Designing a minibinder against a bacterial phytanoyl-CoA dioxygenase

An arginine on one of this dioxygenase's helices faces a row of acidic side chains on the starting design, a 66-residue binder built around two helices. The binder's first helix lies along a largely hydrophobic stretch of the target. Every structure and binding effect here is a prediction from computer-modelled interfaces, not a measurement.

Target sequence: MIYDNTTRTFNCSPTLNDNQILDFCKRGHLILPAVVPDDINQRTCDYLEGKIPANPSFIPHGMNQTQLDRIRRSHEPSTIFLEEWFIEYVLLNESLIGIMRSLLGKNVGLPILASHHKVKCPSEAQQWHHDADCIFGPELNFLEVFYFPQDTPAELGPTELLPGSHITHTDCKPEDKGILSEGPAGTLGIHHQSILHRCGKSTKTGLRHMLKYNY

Starting binder: MKNLTPAQRNVIEATMRYIRTTYRLAQRVVEAVDENGLSEGEIDALLDEMERLQREEERRFLEAIR

A model of the two together, with the target as the first chain:
Amino acid sequence: MIYDNTTRTFNCSPTLNDNQILDFCKRGHLILPAVVPDDINQRTCDYLEGKIPANPSFIPHGMNQTQLDRIRRSHEPSTIFLEEWFIEYVLLNESLIGIMRSLLGKNVGLPILASHHKVKCPSEAQQWHHDADCIFGPELNFLEVFYFPQDTPAELGPTELLPGSHITHTDCKPEDKGILSEGPAGTLGIHHQSILHRCGKSTKTGLRHMLKYNY
Amino acid sequence: MKNLTPAQRNVIEATMRYIRTTYRLAQRVVEAVDENGLSEGEIDALLDEMERLQREEERRFLEAIR
Repeated sequence: MIYDNTTRTFNCSPTLNDNQILDFCKRGHLILPAVVPDDINQRTCDYLEGKIPANPSFIPHGMNQTQLDRIRRSHEPSTIFLEEWFIEYVLLNESLIGIMRSLLGKNVGLPILASHHKVKCPSEAQQWHHDADCIFGPELNFLEVFYFPQDTPAELGPTELLPGSHITHTDCKPEDKGILSEGPAGTLGIHHQSILHRCGKSTKTGLRHMLKYNY
Repeated sequence: MKNLTPAQRNVIEATMRYIRTTYRLAQRVVEAVDENGLSEGEIDALLDEMERLQREEERRFLEAIR
């Protein structure tokens, strides 16, 4: 196979066949369990726990809430994306990049913004929600990736997803159940921009990290 | 990252530059407010300039990866 040297994505082949692409269009998500190496998972946790997050705590006392919101929206490109080990093993993960080529084509950019979801468990489940303006259907503008750098069993409330909810409007009651993105450290969840999701209920004491970013 | 094509390397470098510049511009506003007794209007003016410069950097980023 000859790769196009002008391709903005990585020099790799698409890895999903037509049936797998169709399945993604129907379900809106794909889970890659334990694809990030454990030493990288530990470095990520250490980074998130021992370093200032991309939006550090030096927010001045002299700003009103509107001014603070402007700082937060503009101030937090995630500095972990500047770490070459994170780029190589997480953003450019060998199991991931072929999937990105399959679903988004040749002109995939790198993420520039991450949300760090730090949940003190136990906690109640969130309400079901969409992250973007709802554009129903299998059409993609971007893909969301949820990276769990630690073991995240059901008791720690991993992201819960409602398969197919990106296609058409889906009424969802608080008691309805989806699929939990539970898994070992290094799991990457890939989902459609419009899929219904929430932080699941957690029942164990702990601190749950997750990084969310878009391709 | 040794085996990147020139196009891929350009995207990575442009992305890193965009992230660094956007973050540093916000840091400069926070530092100025912490070091000075600025009025609400003066802070708004710093934020306006920050956002203008960040939009310029976004245009440069998008051009660099086109």

Each candidate carries substitutions in the binder and is compared with the parent sequence, the best design so far. The parent changes only when a candidate beats it.

Is predicted binding lower or higher after Ala7 to Ile and Arg66 to Lys?

Result: Much lower. Ala7, in the first helix, only grazes target Asn5 and Thr6, and the terminal Arg66 grazes target Arg8. The candidate has no reliable pose, which such faint contacts do not explain.

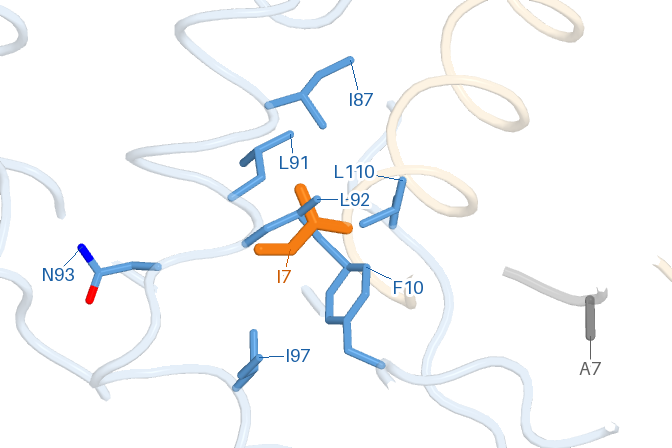
Ala7 to Ile overlaid on the parent pose near target Phe10, Ile87 and Leu92, with the old side chain gray, the new one orange and target residues blue. Dashes in these pictures mark polar contacts in a single prediction; the text counts only contacts that most of the models share.

What do Phe61 to Met and Ile65 to Met do to predicted affinity?

Result: They lower it. These second-helix residues lightly touch target Ile112 and Arg8, respectively, whereas neither methionine keeps a steady contact. The binder shifts, bringing its Ile12 and Met16 against target Ile112 but pulling its Met1 and Gln8 off their partners.

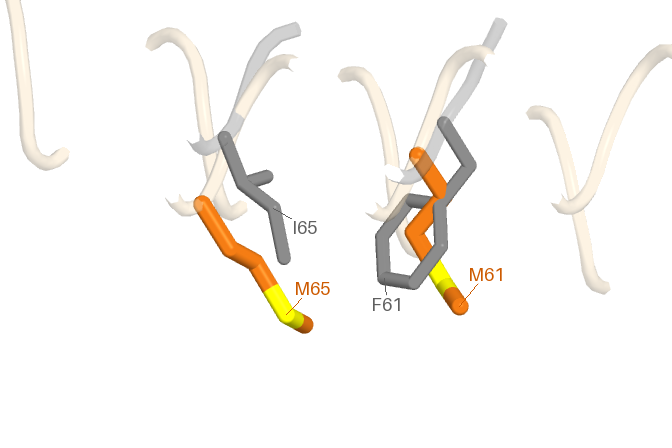
Phe61 to Met and Ile65 to Met, with the parent overlaid on the new pose and no target residue close enough to draw.

Are Val29 to Glu and Ile65 to Gln likely to hurt the interaction?

Result: Yes, badly, in the model. Val29 in the first helix packs against target Ile71, Ile65 is peripheral, and the candidate finds no convincing placement. Putting a charge against a hydrocarbon side chain is a plausible cause.

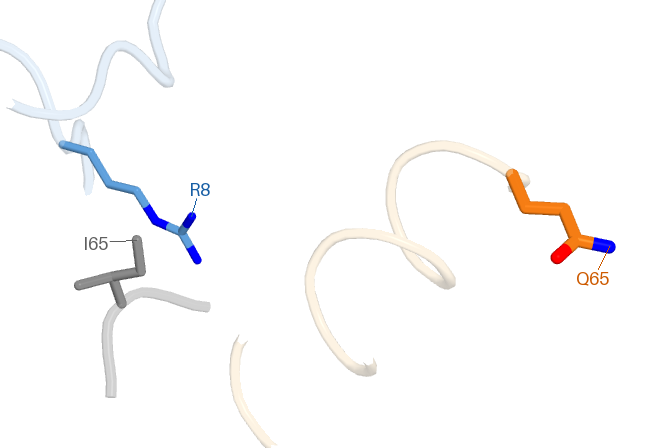
Ile65 to Gln overlaid on the parent pose beside target Arg8.

Do Arg20 to Gln and Glu40 to Arg leave predicted binding unchanged?

Result: No, it falls sharply. Arg20 rests on target Leu82, while Glu40 in the second helix hydrogen-bonds to target Asn64 and, through a backbone contact, Gln67. No dependable pose remains, perhaps because arginine cannot replace glutamate as a hydrogen-bond acceptor.

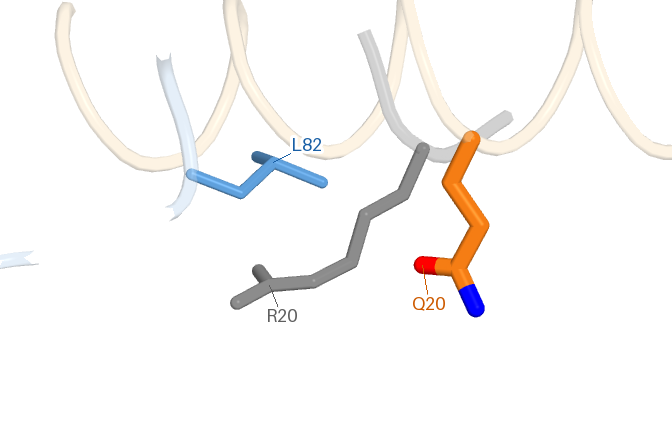
Arg20 to Gln overlaid on the parent pose beside target Leu82.

Is modelled binding weaker or stronger with Met1 to Arg and Val33 to Ile?

Result: Far weaker. Met1 lies against target Glu84 and Ile87, and Val33 against the target loop at Pro60 and Met63. The model cannot place this candidate confidently; the added charge or the added bulk could be responsible.

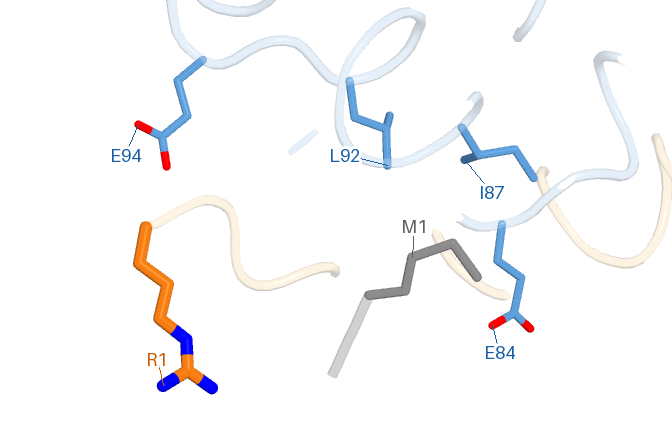
Met1 to Arg overlaid on the parent pose near target Glu84, Ile87, Leu92 and Glu94.

How do Met16 to Lys and Gln27 to Met affect predicted affinity?

Result: They raise it. Lys16 keeps methionine's packing against target Leu82 and Ile87 and adds a salt bridge to target Glu84. Lysine's hydrocarbon stem and charged tip seem suited to this edge of a hydrophobic patch. Met27 touches target Phe58, as glutamine did.

Binder Arg9 also pairs with Glu84, although binder Glu13 brings a like charge nearby and Met1 loses its packing. Neither substitution is tested alone, and both enter the parent sequence.

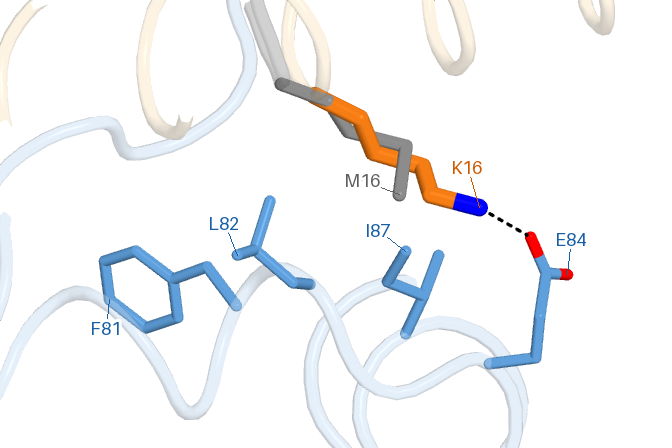
Met16 to Lys with target Phe81, Leu82, Glu84 and Ile87.

Should Arg9 to Tyr and Val30 to Leu be expected to harm binding?

Result: Yes, severely. Tyrosine cannot make Arg9's salt bridge to target Glu84, and leucine may crowd target Pro60 and Ile71, where Val30 sits. No credible pose emerges.

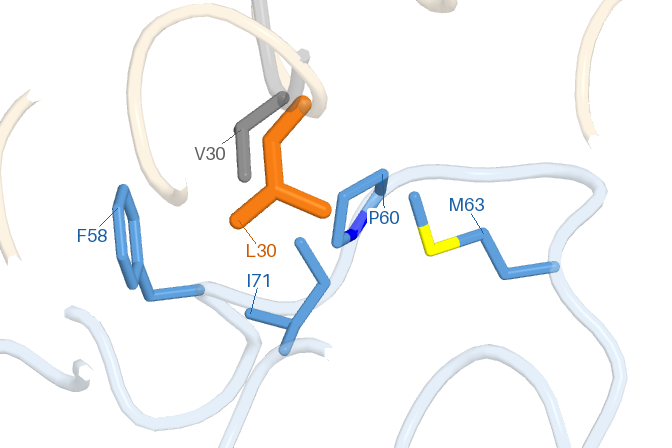
Val30 to Leu overlaid on the parent pose among target Phe58, Pro60, Met63 and Ile71.

Does predicted binding stay the same after Tyr23 to Asn and Leu47 to Ile?

Result: No, it drops steeply, and the pose becomes uncertain. Tyr23 lies against target His75 and Thr79, and Leu47 in the second helix against target Gln67, Arg70 and Ile71. Losing the ring or moving leucine's branch point could spoil the fit.

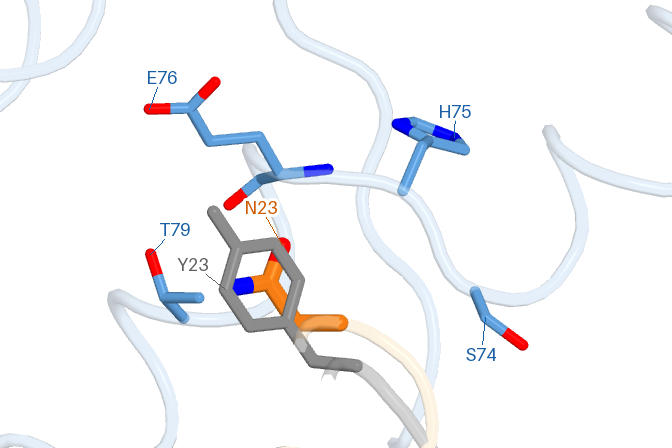
Tyr23 to Asn overlaid on the parent pose near target His75 and Thr79.

Is computed binding lower or higher after Tyr23 to His and Asp44 to Pro?

Result: Much lower, with no reliable pose. Histidine offers a smaller ring to target His75 and Thr79. Proline is the likelier problem, since it removes Asp44's hydrogen bond to target Gln67 and salt bridge to target Arg70, and it tends to disrupt helices.

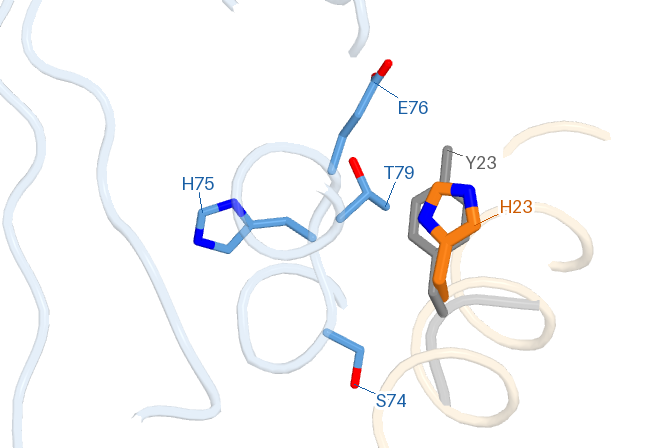
Tyr23 to His overlaid on the parent pose near target Ser74, His75 and Thr79.

What do Leu47 to Asp and Asp48 to Tyr do to expected affinity?

Result: They reduce it greatly. Asp48's salt bridge to target Arg70 is given up, and a charge replaces the leucine covering target Ile71. The candidate does not dock convincingly, suggesting that the acidic and hydrophobic positions cannot simply trade roles.

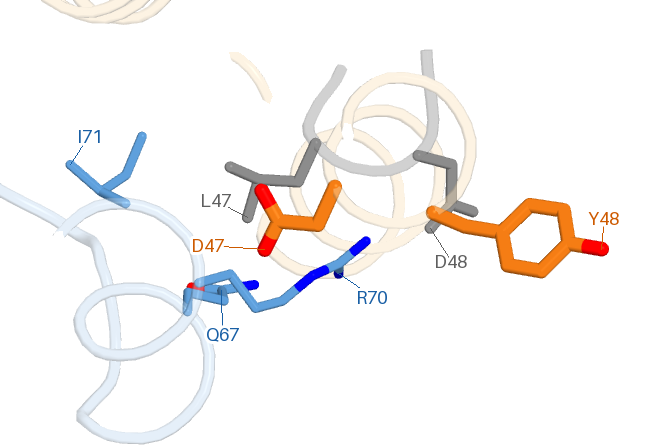
Leu47 to Asp and Asp48 to Tyr overlaid on the parent pose by target Gln67, Arg70 and Ile71.

Are Ile43 to Leu and Leu47 to Asp likely to weaken the interaction?

Result: Yes, the predicted loss is large. Ile43 packs against target Met63 and Gln67, next to Leu47's patch. The binder moves and neither replacement holds a steady contact, so even with Asp48 retained, Asp47 forms no lasting pair with target Arg70.

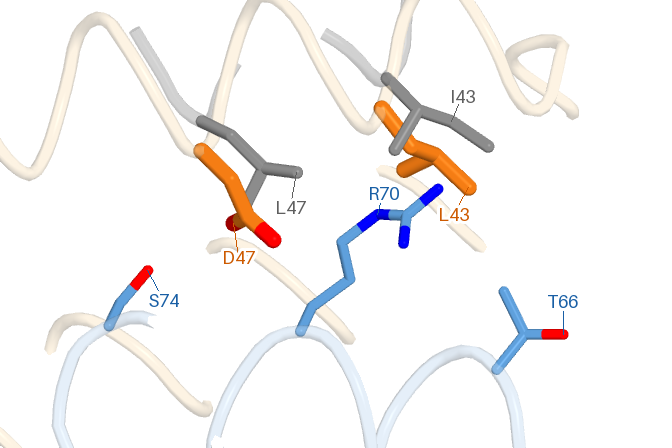
Ile43 to Leu and Leu47 to Asp near target Thr66, Arg70 and Ser74, with the parent overlaid on the new pose.

Do Thr15 to Ile and Ile43 to Leu leave modelled binding unchanged?

Result: No, it goes far down. Thr15 in the first helix only brushes target Leu110, Pro111 and Ile112, while Ile15 packs against target Ile87, Leu92 and Leu110. However, the pose shifts and Leu43 again loses contact, which may outweigh the new packing.

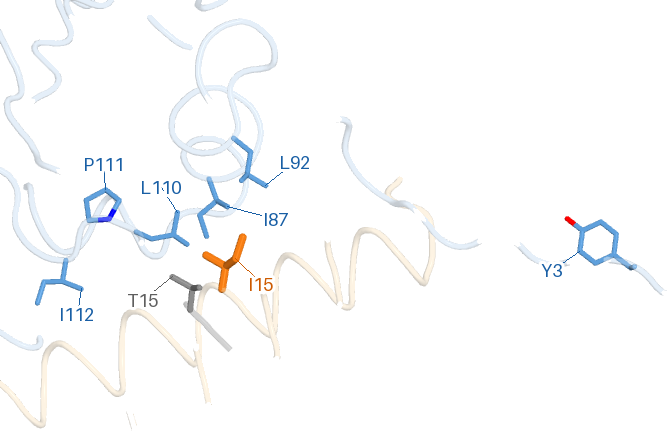
Thr15 to Ile with target Ile87, Leu92, Leu110, Pro111 and Ile112.

Is predicted binding weaker or stronger after Leu47 to Gln and Phe61 to Ile?

Result: Far weaker, without a trustworthy pose. Glutamine puts a polar group where leucine meets target Ile71, and isoleucine removes the ring that rests on target Tyr3 in this parent. Either could matter.

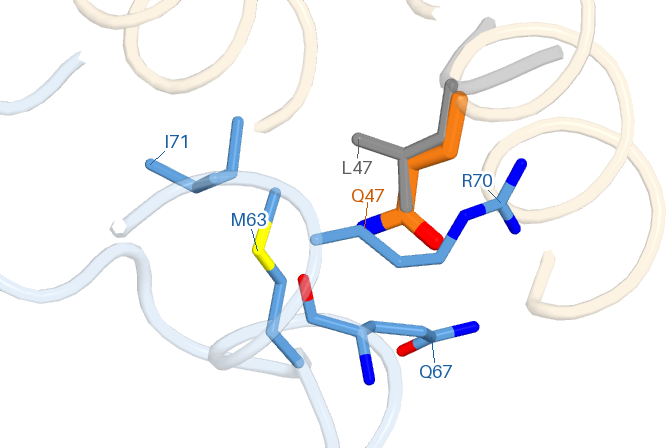
Leu47 to Gln overlaid on the parent pose near target Gln67, Arg70 and Ile71.

What effect do Ile43 to Thr and Phe61 to Gly have on computed affinity?

Result: They cut it sharply, and no clear placement survives. Threonine offers less hydrophobic surface to target Met63. Glycine leaves nothing to meet target Tyr3 and may loosen the helix.

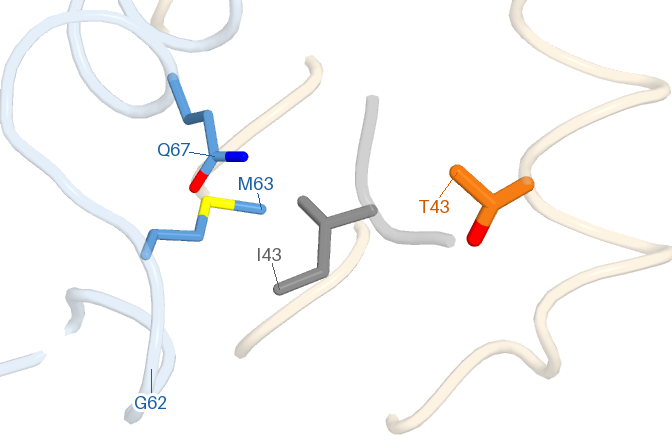
Ile43 to Thr overlaid on the parent pose near target Gly62, Met63 and Gln67.

Would Val30 to Ala and Phe61 to Arg be expected to hurt binding?

Result: Yes, greatly, leaving the pose unresolved. Alanine may underfill the space by target Pro60 and Ile71, while arginine puts a charge beside target Tyr3. Both smaller and larger replacements for Val30 have now fared poorly, though each came with another substitution.

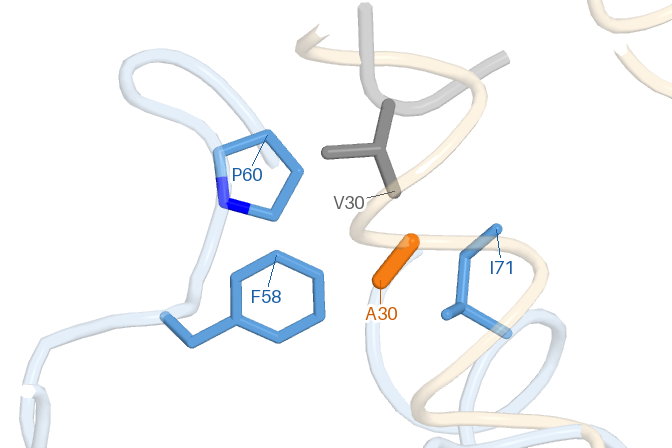
Val30 to Ala overlaid on the parent pose near target Phe58, Pro60 and Ile71.

Is predicted binding unchanged by Asp44 to Glu and Leu62 to Val?

Result: No, it falls a long way, and the model finds no firm pose. Glutamate keeps the charge but may be too long for Asp44's bonds to target Gln67 and Arg70. Leu62 only skims target Ile2, so the contacts say little about its role.

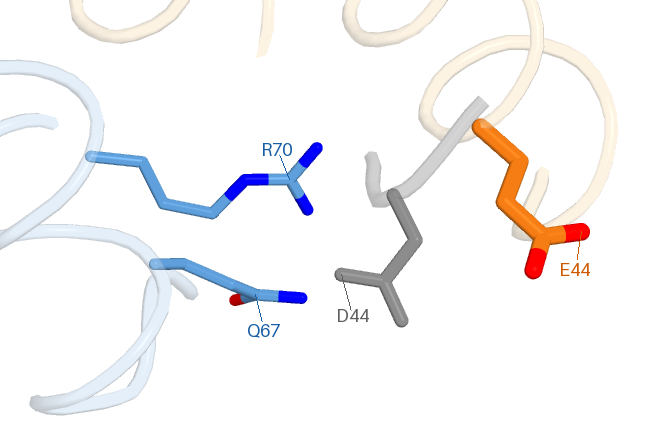
Asp44 to Glu overlaid on the parent pose beside target Gln67 and Arg70.

Is modelled binding lower or higher after Thr15 to Met and Asp34 to Gln?

Result: Higher. Where threonine makes only glancing contact, Met15 packs against target Ile87, Leu91 and Leu110, and Gln34 keeps aspartate's contact with target Pro60. The pose shifts: binder Met1 reaches target Glu88, Phe61 reaches target Ile112, and Tyr23 leaves target His75.

Flexible methionine plausibly fills this hydrophobic pocket well. Isoleucine also reaches it, but is tested only alongside Leu43, so the two cannot be ranked. Met15 and Gln34 both join the parent sequence.

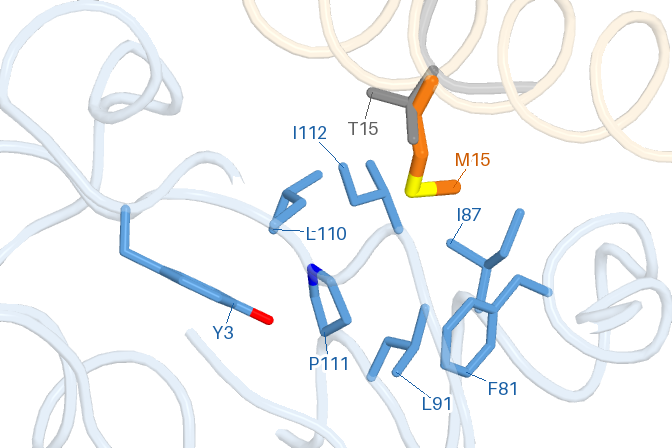
Thr15 to Met among target Phe81, Ile87, Leu91 and Leu110.

What do Ile12 to Val and Tyr23 to His do to predicted affinity?

Result: They increase it. Val12 keeps the contact with target Ile87 but releases target Phe10, and His23 meets target Thr79 as tyrosine does. Binder Met1 now packs against Phe10 and forms backbone hydrogen bonds with target Glu88 and Leu92, perhaps because valine leaves it room.

Histidine's tolerance here supports proline as the earlier culprit, although the parent has since changed. Both substitutions are kept.

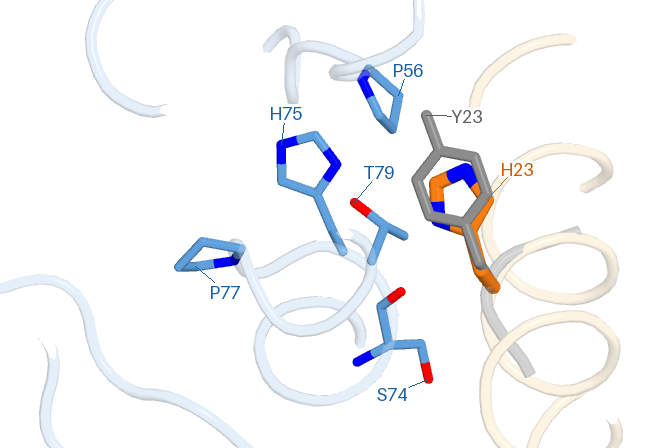
Tyr23 to His with target Pro56, Ser74, His75 and Thr79.

This candidate is the best overall, with a confidently modelled interface and predicted binding far better than the starting design's. It carries Ile12 to Val, Thr15 to Met, Met16 to Lys, Tyr23 to His, Gln27 to Met and Asp34 to Gln.

Final binder: MKNLTPAQRNVVEAMKRYIRTTHRLAMRVVEAVQENGLSEGEIDALLDEMERLQREEERRFLEAIR

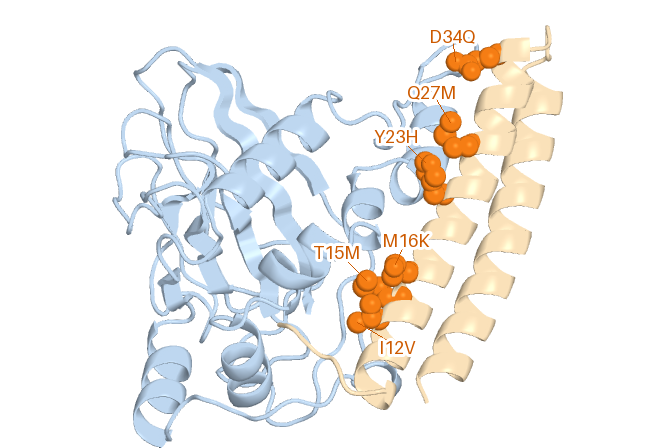
The final complex, with the target pale blue, the binder pale orange and side chains that differ from the start as orange spheres.

What does this target want from a binder? Because substitutions come in pairs, preferences at single positions are inferences. Along the first helix, the predictions favor hydrophobic residues at 12, 15 and 19 against the target surface formed by Phe81, Leu82, Ile87, Leu91, Leu110 and Ile112. They also favor Arg9 and Lys16 beside target Glu84, a ring at 23 against target Thr79, and compact valines at 29, 30 and 33 facing target Ile71 and the nearby loop.

Along the second helix, they favor keeping Ile43 and Leu47 against target Met63, Gln67 and Ile71, and Phe61 near target Ile112. Glu40 hydrogen-bonds to target Asn64, while Asp44, Asp48 and Glu51 supply negative charge to target Arg70.

The predictions argue against polar residues at 29, 43 or 47, proline within the helix, and removal of salt-bridge partners. Even conservative swaps at 30, 43, 44 and 47 appear only in candidates predicted to bind much more weakly.